# Substitutions in a minibinder against tagatose-6-phosphate kinase

The site on this Bacillota tagatose-6-phosphate kinase posed a problem of mixed chemistry. Its largely helical surface set small hydrophobic side chains among glutamates, lysines and glutamines, so a binder had to cover nonpolar patches without burying charges that lacked a partner.

Target sequence: MLLTITLNPSIDRRYSTKGFEKGKIFRTDDFQYTPGGKGINVSKVIKALDEPVVATGFLGGRAGSFIKEKLDEMNITSDFISIKGETRSCIAILSDDGSQTEILEPGPLILQEDMERFVCLYEKLIVDTDLVCASGSLPRGLSLDTYKVLIQLANKQGKKFILDTSGEALKQGIEAKPYLIKPNREELESLIGKSICSENDIIKAAKSIINKGISIVAVSLGEEGSLVFNDNYMYRVKTPKINAINPVGSGDSMIGGFAVSIKRNYDFEDMLRLAAACGTANAMEEETGKVDINKVNKLMNEIIIEKVIL

Starting minibinder, 63 residues: SIAAYERIIFSLDELLQEARADGDPEKAAFFQRPLARVEAEYQEYLRRTGGRPSEAYLRWKRR

Here is the predicted structure of the unmutated complex.
């Protein structure tokens, strides 16, 4: 069983309008509300790849109940801590001119007692877990070392941990030596405190992180694919050119592919193929965290990998 | 299971003891409450099932 953690989930509220400008009223019947959060997207991908998954984190209020109901409709098992605060909304308004306006709420305040209840739940869940994935930002009220604590607890139970976050949460999280991280270029720059201008800069940064005891560093480079590092090799992973519809959720889909591959004990190159194929397949979908398994399987054969000795 | 409860208790206690060694009372208090919750649940589990804790747990309990 795989475990996904979403500490700051959302209802993603998407509206399509004819035009959009400040101070006016817009009426539309083209809208949708979907469960949001990076770890929830990872859960959707794991489910699509036909692996058992449990989603956990914090949910509160009627918005939290909506997310739980949507996960149930998707047949995604979930076990969230119920909190007093209301789960946040993230609003996207898509104008017919191609522009997108977004309003992002910070999320509810997480009380110390909520986090204590979560630690108890988390410890019980990881007993039957093969791998833990934690993705996304920390909500208000949690300390910046929250992921570090969760990784420490997973390590003490001999469980592998994938961490996909940014900023100070990532800096502190890597101190606990997660098994895999997937920084983009900006996140990698933040980790090392330096600009990254070349592939050689990426190699140096990734090697320093590997030397701290992280087993896999997967640096995502958008359309350029990714550079993935272990103790002995760099792998240059190239994806085929496709007509991207929505790249949002491609990183989360890669995490789902990594998680499933590690659970299935795939060799390193097959893991890279599945992860890259998941990200590419999701970019071809309008919905975040959605992958067509037939497209994933076809795309795996089109992933080009160059293995380089470090 | 008995092994699962004891592993969780030892895991939380290790982090509690590390926080105390670091002189971080706020972090120590943070781990102490989940530890107490899991231990209370474990005692109820043992009572309900008639199970016997490990020798390692009994030694831990006595210190």
């Amino acid at each position: 069983m795989l475990l996904t953690i979403t500490l700051n989930p959302s209802i993603d509220r998407r509206y399509s309008t004819k035009g959009f400008e400040k101070g006016k009223i817009f009426r539309t019947d083209d809208f949708q509300y979907t469960p949001g959060g990076k770890g929830i997207n990872v859960s959707k991908v794991i489910k699509a790849l036909d692996e058992p998954v449990v989603a956990t984190g914090f949910l509160g209020g009627r918005a939290g109940s909506f997310i739980k109901e949507k996960l149930d409709e998707m047949n995604i098992t979930s076990d969230f801590i119920s909190i007093k605060g209301e789960t946040r909304s993230c609003i996207a308004i898509l104008s017919d001119d191609g522009s997108q306006t977004e309003i992002l709420e910070p999320g509810p305040l997480i009380l110390q007692e909520d986090m204590e209840r979560f630690v108890c739940l988390y410890e019980k869940l990881i007993v039957d877990t093969d791998l833990v994935c934690a993705s996304g930002s920390l909500p208000r009220g949690l300390s910046l070392d929250t992921y570090k604590v969760l990784i420490q607890l997973a390590n003490k139970q001999g469980k592998k941990f994938i961490l996909d976050t940014s900023g100070e949460a990532l800096k502190q999280g890597i101190e606990a030596k997660p098994y895999l991280i997937k920084p983009n270029r900006e996140e990698l720059e933040s980790l090392i405190g330096k600009s990254i201008c070349s592939e050689n800069d990426i190699i140096k940064a990734a090697k320093s992180i590997i030397n701290k005891g992280i087993s896999i560093v997967a640096v995502s480079l958008g359309e350029e694919g990714s550079l993935v590092f272990n103790d002995n090799y760099m792998y240059r992973v190239k994806t085929p050119k496709i007509n991207a519809i929505n790249p949002v959720g491609s990183g989360d889909s890669m995490i789902g592919g990594f998680a499933v591959s590690i659970k299935r004990n795939y060799d390193f190159e097959d893991m890279l193929r599945l992860a890259a194929a998941c990200g590419t397949a999701n970019a071809m979908e309008e919905e975040t965290g959605k992958v067509d398994i037939n497209k994933v399987n076809k795309l795996m054969n089109e992933i080009i990998i160059e293995k380089v000795i470090l | 299971s008995i092994a699962a409860y004891e592993r969780i208790i030892f895991s939380l206690d290790e982090l509690l003891q590390e926080a105390r060694a670091d002189g971080d009372p706020e972090k120590a208090a943070f781990f102490q409450r989940p530890l107490a919750r899991v231990e209370a649940e474990y005692q109820e589990y043992l009572r309900r099932t008639g199970g016997r804790p490990s020798e390692a747990y009994l030694r831990w309990k006595r210190r």

All structures and changes in binding described here were predicted by computation, and none was measured. Each candidate carried one substitution and was compared with the current lead, initially the starting design.

## F31I

F31I, in the binder's second helix, scored below the starting design. Phe31 had packed against target Val149, which the shorter isoleucine only grazed, suggesting that the ring supplied useful reach. Binder Lys27 also exchanged its salt bridge to target Asp145 for a hydrogen bond to Gln152, while binder Leu12 gained packing against target Glu123 and Leu153.

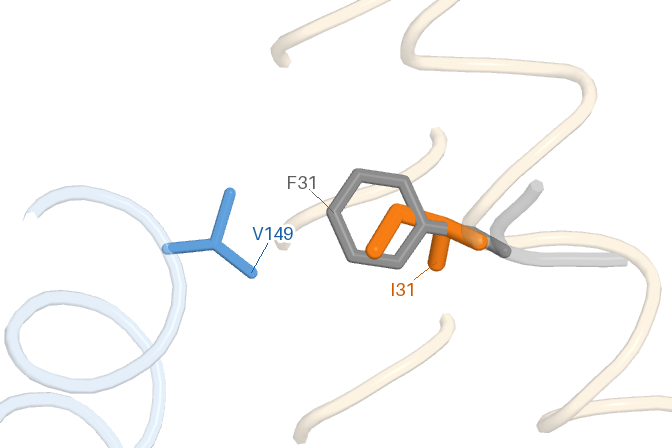
F31I is shown beside target Val149, with the old side chain in gray, the new one in orange and target residues in blue. Throughout, dashed lines are the polar contacts of just the one model drawn; the text goes by what most predictions agree on, which may be fewer bonds.

## I8V

I8V, in the first helix, scored far below the current lead. Ile8 had rested against target Glu123, Lys124 and Val127, whereas the valine candidate could not be placed reliably on the target. Valine is just one carbon smaller, so the fit here appeared to be exacting.

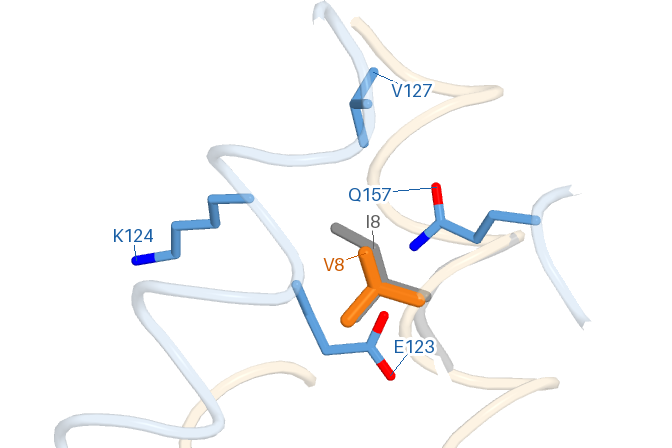
I8V is shown with target Glu123, Lys124, Val127 and Gln157.

## L12N

With L12N, the design scored far below the current lead. Leu12, in the first helix, had only brushed target Val119, Glu123 and Leu153, yet its replacement left no dependable model of the complex. Such light contacts did not explain the result, though leucine may have supported the binder's own hydrophobic packing.

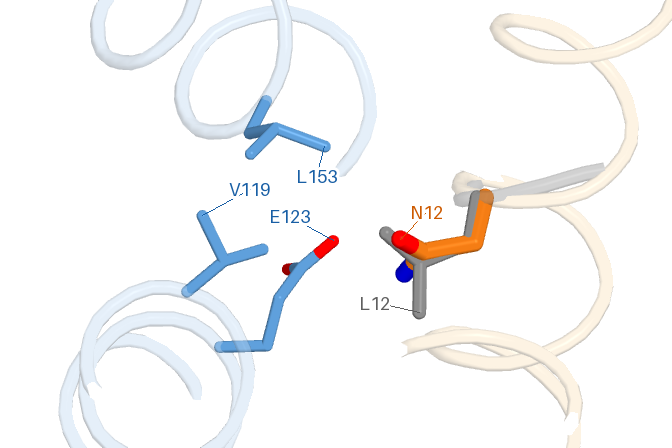
The L12N variant is laid onto the earlier design's pose, beside target Val119, Glu123 and Leu153.

## F30V

The F30V candidate scored below the current lead. From the second helix, Phe30 had covered target Met115, Glu116 and Val119. Valine made only glancing contact with these and with Gln112, although binder Leu12 gained packing on target Glu123. The small side chain probably could not span the surface that the ring had covered.

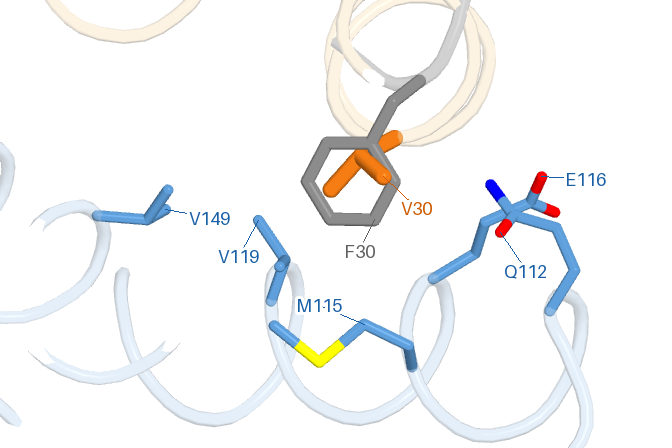
F30V is shown with target Gln112, Met115, Glu116, Val119 and Val149.

## E14L

E14L scored far below the current lead. Glu14, in the first helix, had lain against target Lys156 and formed a salt bridge with it. The leucine candidate's binding arrangement was uncertain, but removal of the negative charge facing that lysine was a plausible cause.

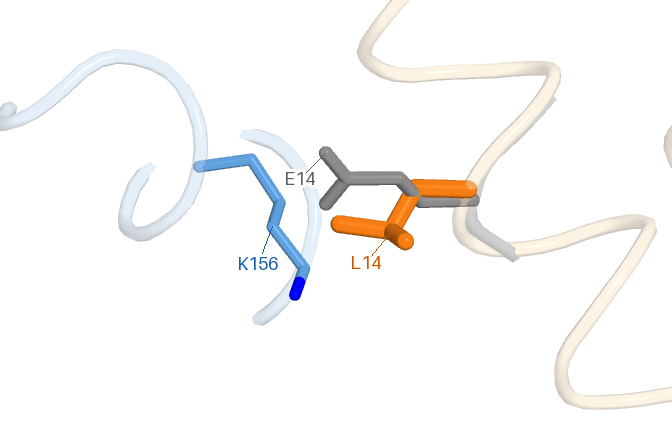
E14L is shown beside target Lys156.

## S11I

S11I scored above the starting design and became the current lead. Ser11, in the first helix, had hydrogen-bonded to target Glu123 and touched Lys156. Isoleucine gave up that bond and packed against both Lys156 and Gln157, whose carbon stems offer nonpolar surface beneath their polar tips.

Elsewhere, packing was lost between binder Arg7 and target Gln157, binder Ile8 and target Val127, and binder Glu14 and target Lys156, although the latter pair kept its salt bridge. The added hydrophobic coverage apparently outweighed these losses.

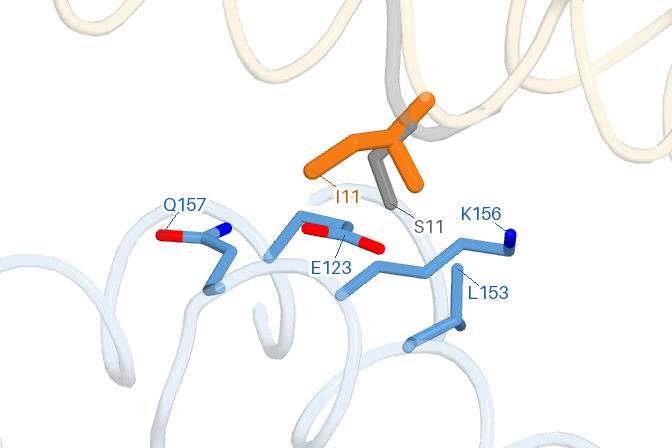
S11I is shown with target Glu123, Leu153, Lys156 and Gln157.

## R33Y

R33Y scored below the current lead, which now carried S11I. Arg33, in the second helix, had both packed against target Glu116 and paired with its charge. Tyrosine preserved the packing but not the salt bridge, which suggested that the positive charge mattered.

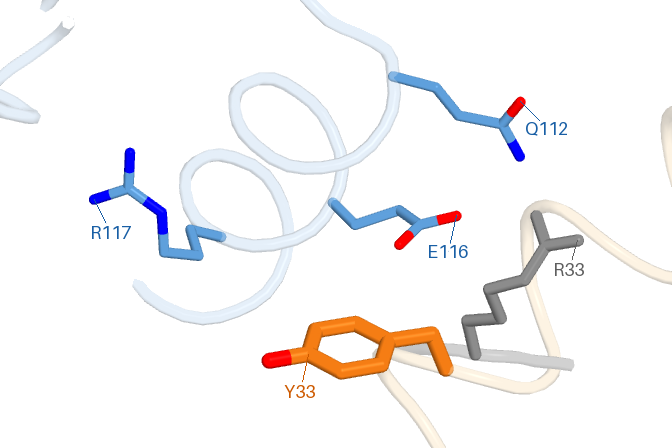
R33Y is shown with target Gln112, Glu116 and Arg117.

## I8L

I8L put the score far below that of the current lead. Ile8 had contacted target Glu123 and Lys124, and no trustworthy placement emerged with leucine. Since the two isomers share their size and hydrophobic character, the result pointed to side-chain shape.

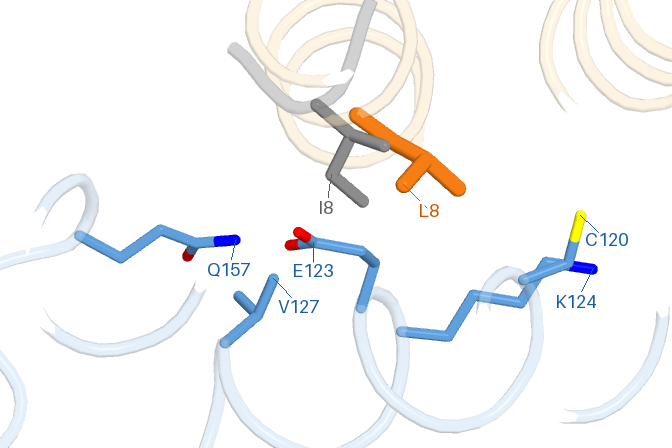
I8L is shown with target Cys120, Glu123, Lys124, Val127 and Gln157.

## E14A

The candidate carrying E14A scored far below the current lead. The salt bridge from Glu14 to target Lys156 disappeared, and alanine made no consistent contact in its place. Alanine and leucine both suit helices, so the missing carboxylate was the simplest explanation for the two results at this position.

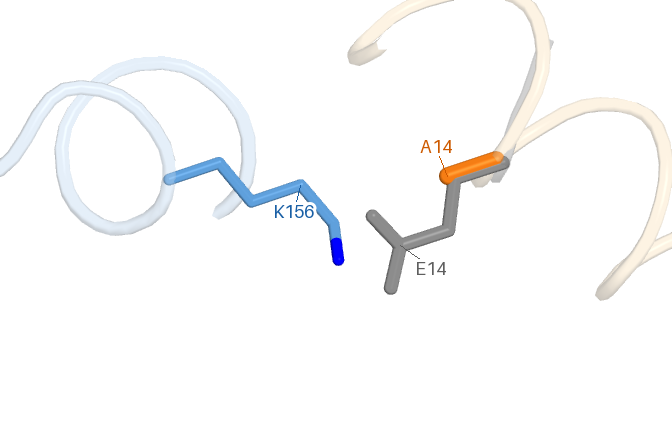
E14A is shown beside target Lys156.

## R7W

R7W scored far below the current lead. Arg7, in the first helix, had only skimmed target Gln157, and the tryptophan candidate had no well-defined position on the target. The contacts left the size of the drop unexplained; either the bulky ring or the lost charge could have contributed.

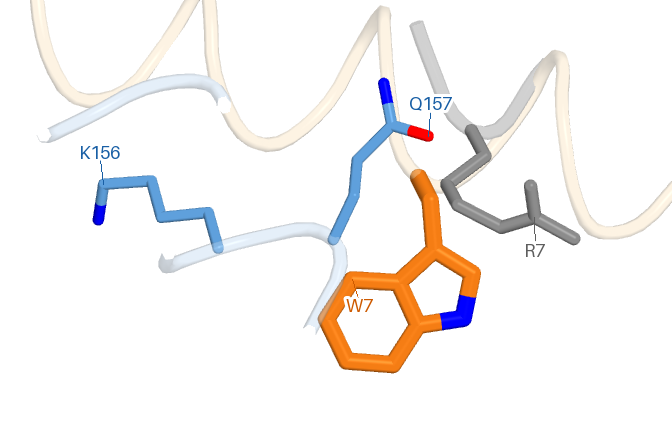
R7W is shown with target Lys156 and Gln157.

## P34V

P34V scored far above the current lead and was carried forward alongside S11I. Valine packed against target Glu116 and Val119, just as proline had, while binder Phe30 and Arg37 gained packing on Glu116 relative to the previous lead.

Position 34 lay in the second helix, where proline cannot donate a backbone hydrogen bond. Valine may therefore have made the helix more regular and seated its neighbours better, which would explain a large gain without new partners at the substituted position.

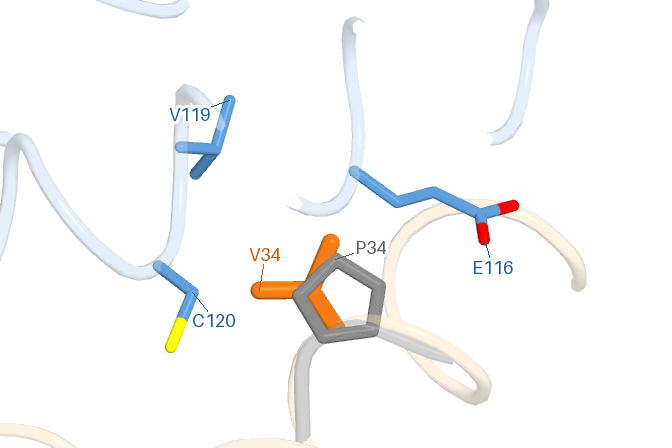
P34V is shown with target Glu116, Val119 and Cys120.

## F31N

With F31N, the design scored far below the current lead. Phe31 had lain against target Val149, whereas asparagine kept no stable contact with the target. Together with F31I, this suggested a need for both nonpolar surface and enough length to reach the valine.

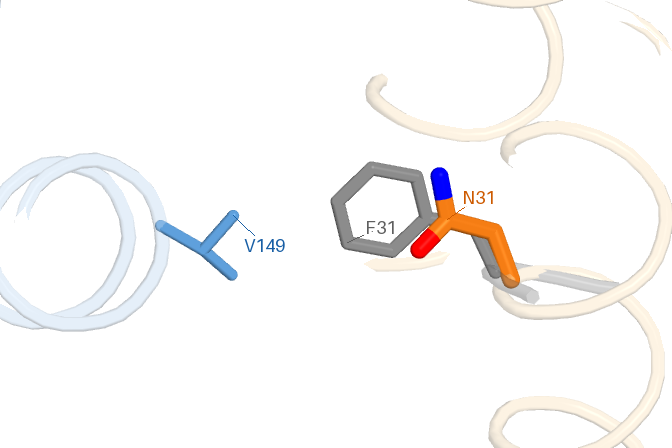
F31N is shown beside target Val149.

## L15W

L15W scored far below the current lead. Leu15, in the first helix, had packed against target Leu153 and Lys156, and tryptophan added Val149 and Gln152. However, binder Glu18 lost its salt bridge to target Lys156, and binder Phe31 and Arg37 lost their packing on target Val149 and Glu116, respectively. The large ring probably made room for itself at the expense of other contacts.

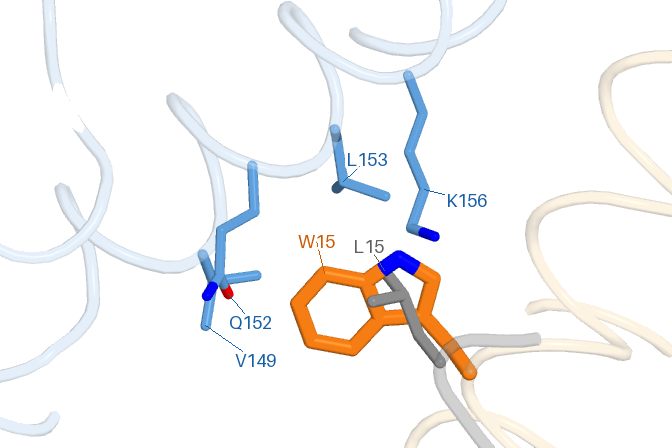
L15W is shown with target Val149, Gln152, Leu153 and Lys156.

## I8Q

The I8Q candidate scored below the current lead. Glutamine retained isoleucine's packing on target Glu123 and added a hydrogen bond to its backbone, but lost the contact with Lys124. That bond may have partly compensated for a poorer fit. The setback was milder than with valine or leucine, albeit against a different lead, which argued against hydrophobicity alone as the requirement.

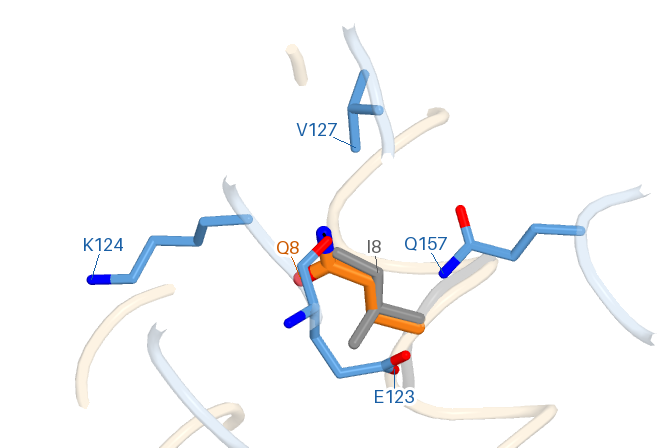
I8Q is shown with target Glu123, Lys124, Val127 and Gln157.

## L15M

L15M scored above the current lead and was kept. Methionine preserved leucine's contacts with target Leu153 and Lys156 and also reached Gln152, without the losses seen with tryptophan. Its flexible, unbranched chain could presumably follow the surface without crowding its neighbours.

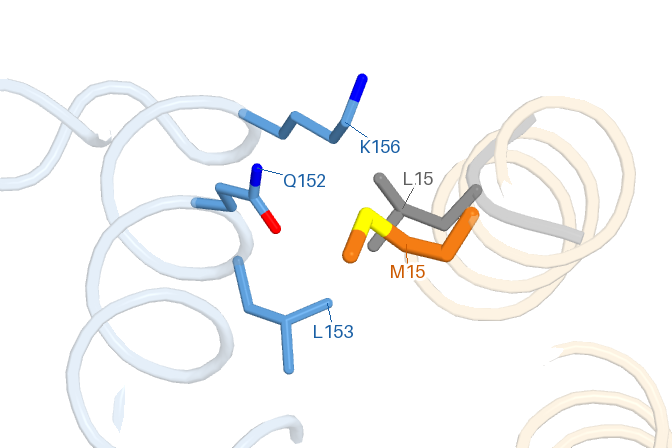
L15M is shown with target Gln152, Leu153 and Lys156.

## S11I/L15M/P34V

The best design overall carried S11I/L15M/P34V. It scored far above the starting design, and its interface was predicted with confidence.

Final sequence: SIAAYERIIFILDEMLQEARADGDPEKAAFFQRVLARVEAEYQEYLRRTGGRPSEAYLRWKRR

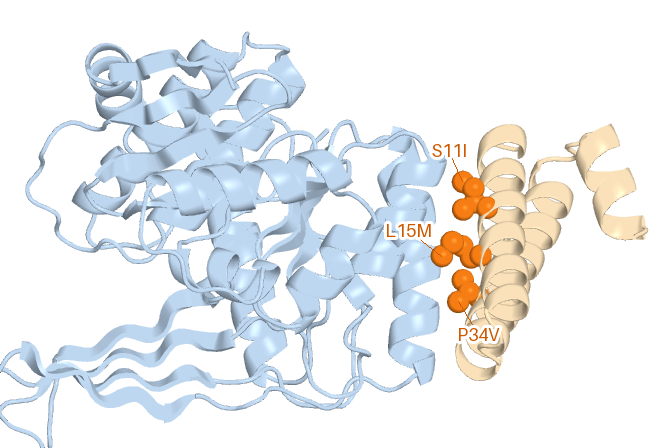
The whole final complex is shown with the target in pale blue, the binder in pale orange and the S11I/L15M/P34V side chains as orange spheres.

## What the target asked of a binder

On the binder's first helix, the predictions favored nonpolar side chains of particular shapes: Ile8 against target Glu123, Lys124 and Val127, Ile11 against Lys156 and Gln157, and a flexible Met15 against Gln152, Leu153 and Lys156. On the second helix, they favored aromatic reach, with Phe30 over target Met115, Glu116 and Val119 and Phe31 against Val149, along with valine rather than proline at position 34.

Complementary charges bordered this packing. The substitutions supported keeping binder Glu14 opposite target Lys156 and binder Arg33 opposite target Glu116. Binder Glu18, Lys27 and Glu41 also formed modelled salt bridges, to target Lys156, Asp145 and Lys124 respectively, but were never varied.

The predictions disfavored shrinking the phenylalanines, neutralizing positions 14 or 33, reshaping Ile8 even conservatively, and placing tryptophan at positions 7 or 15. They also favored leucine over asparagine at position 12, where sparse contact with the target did not make the residue safe to replace.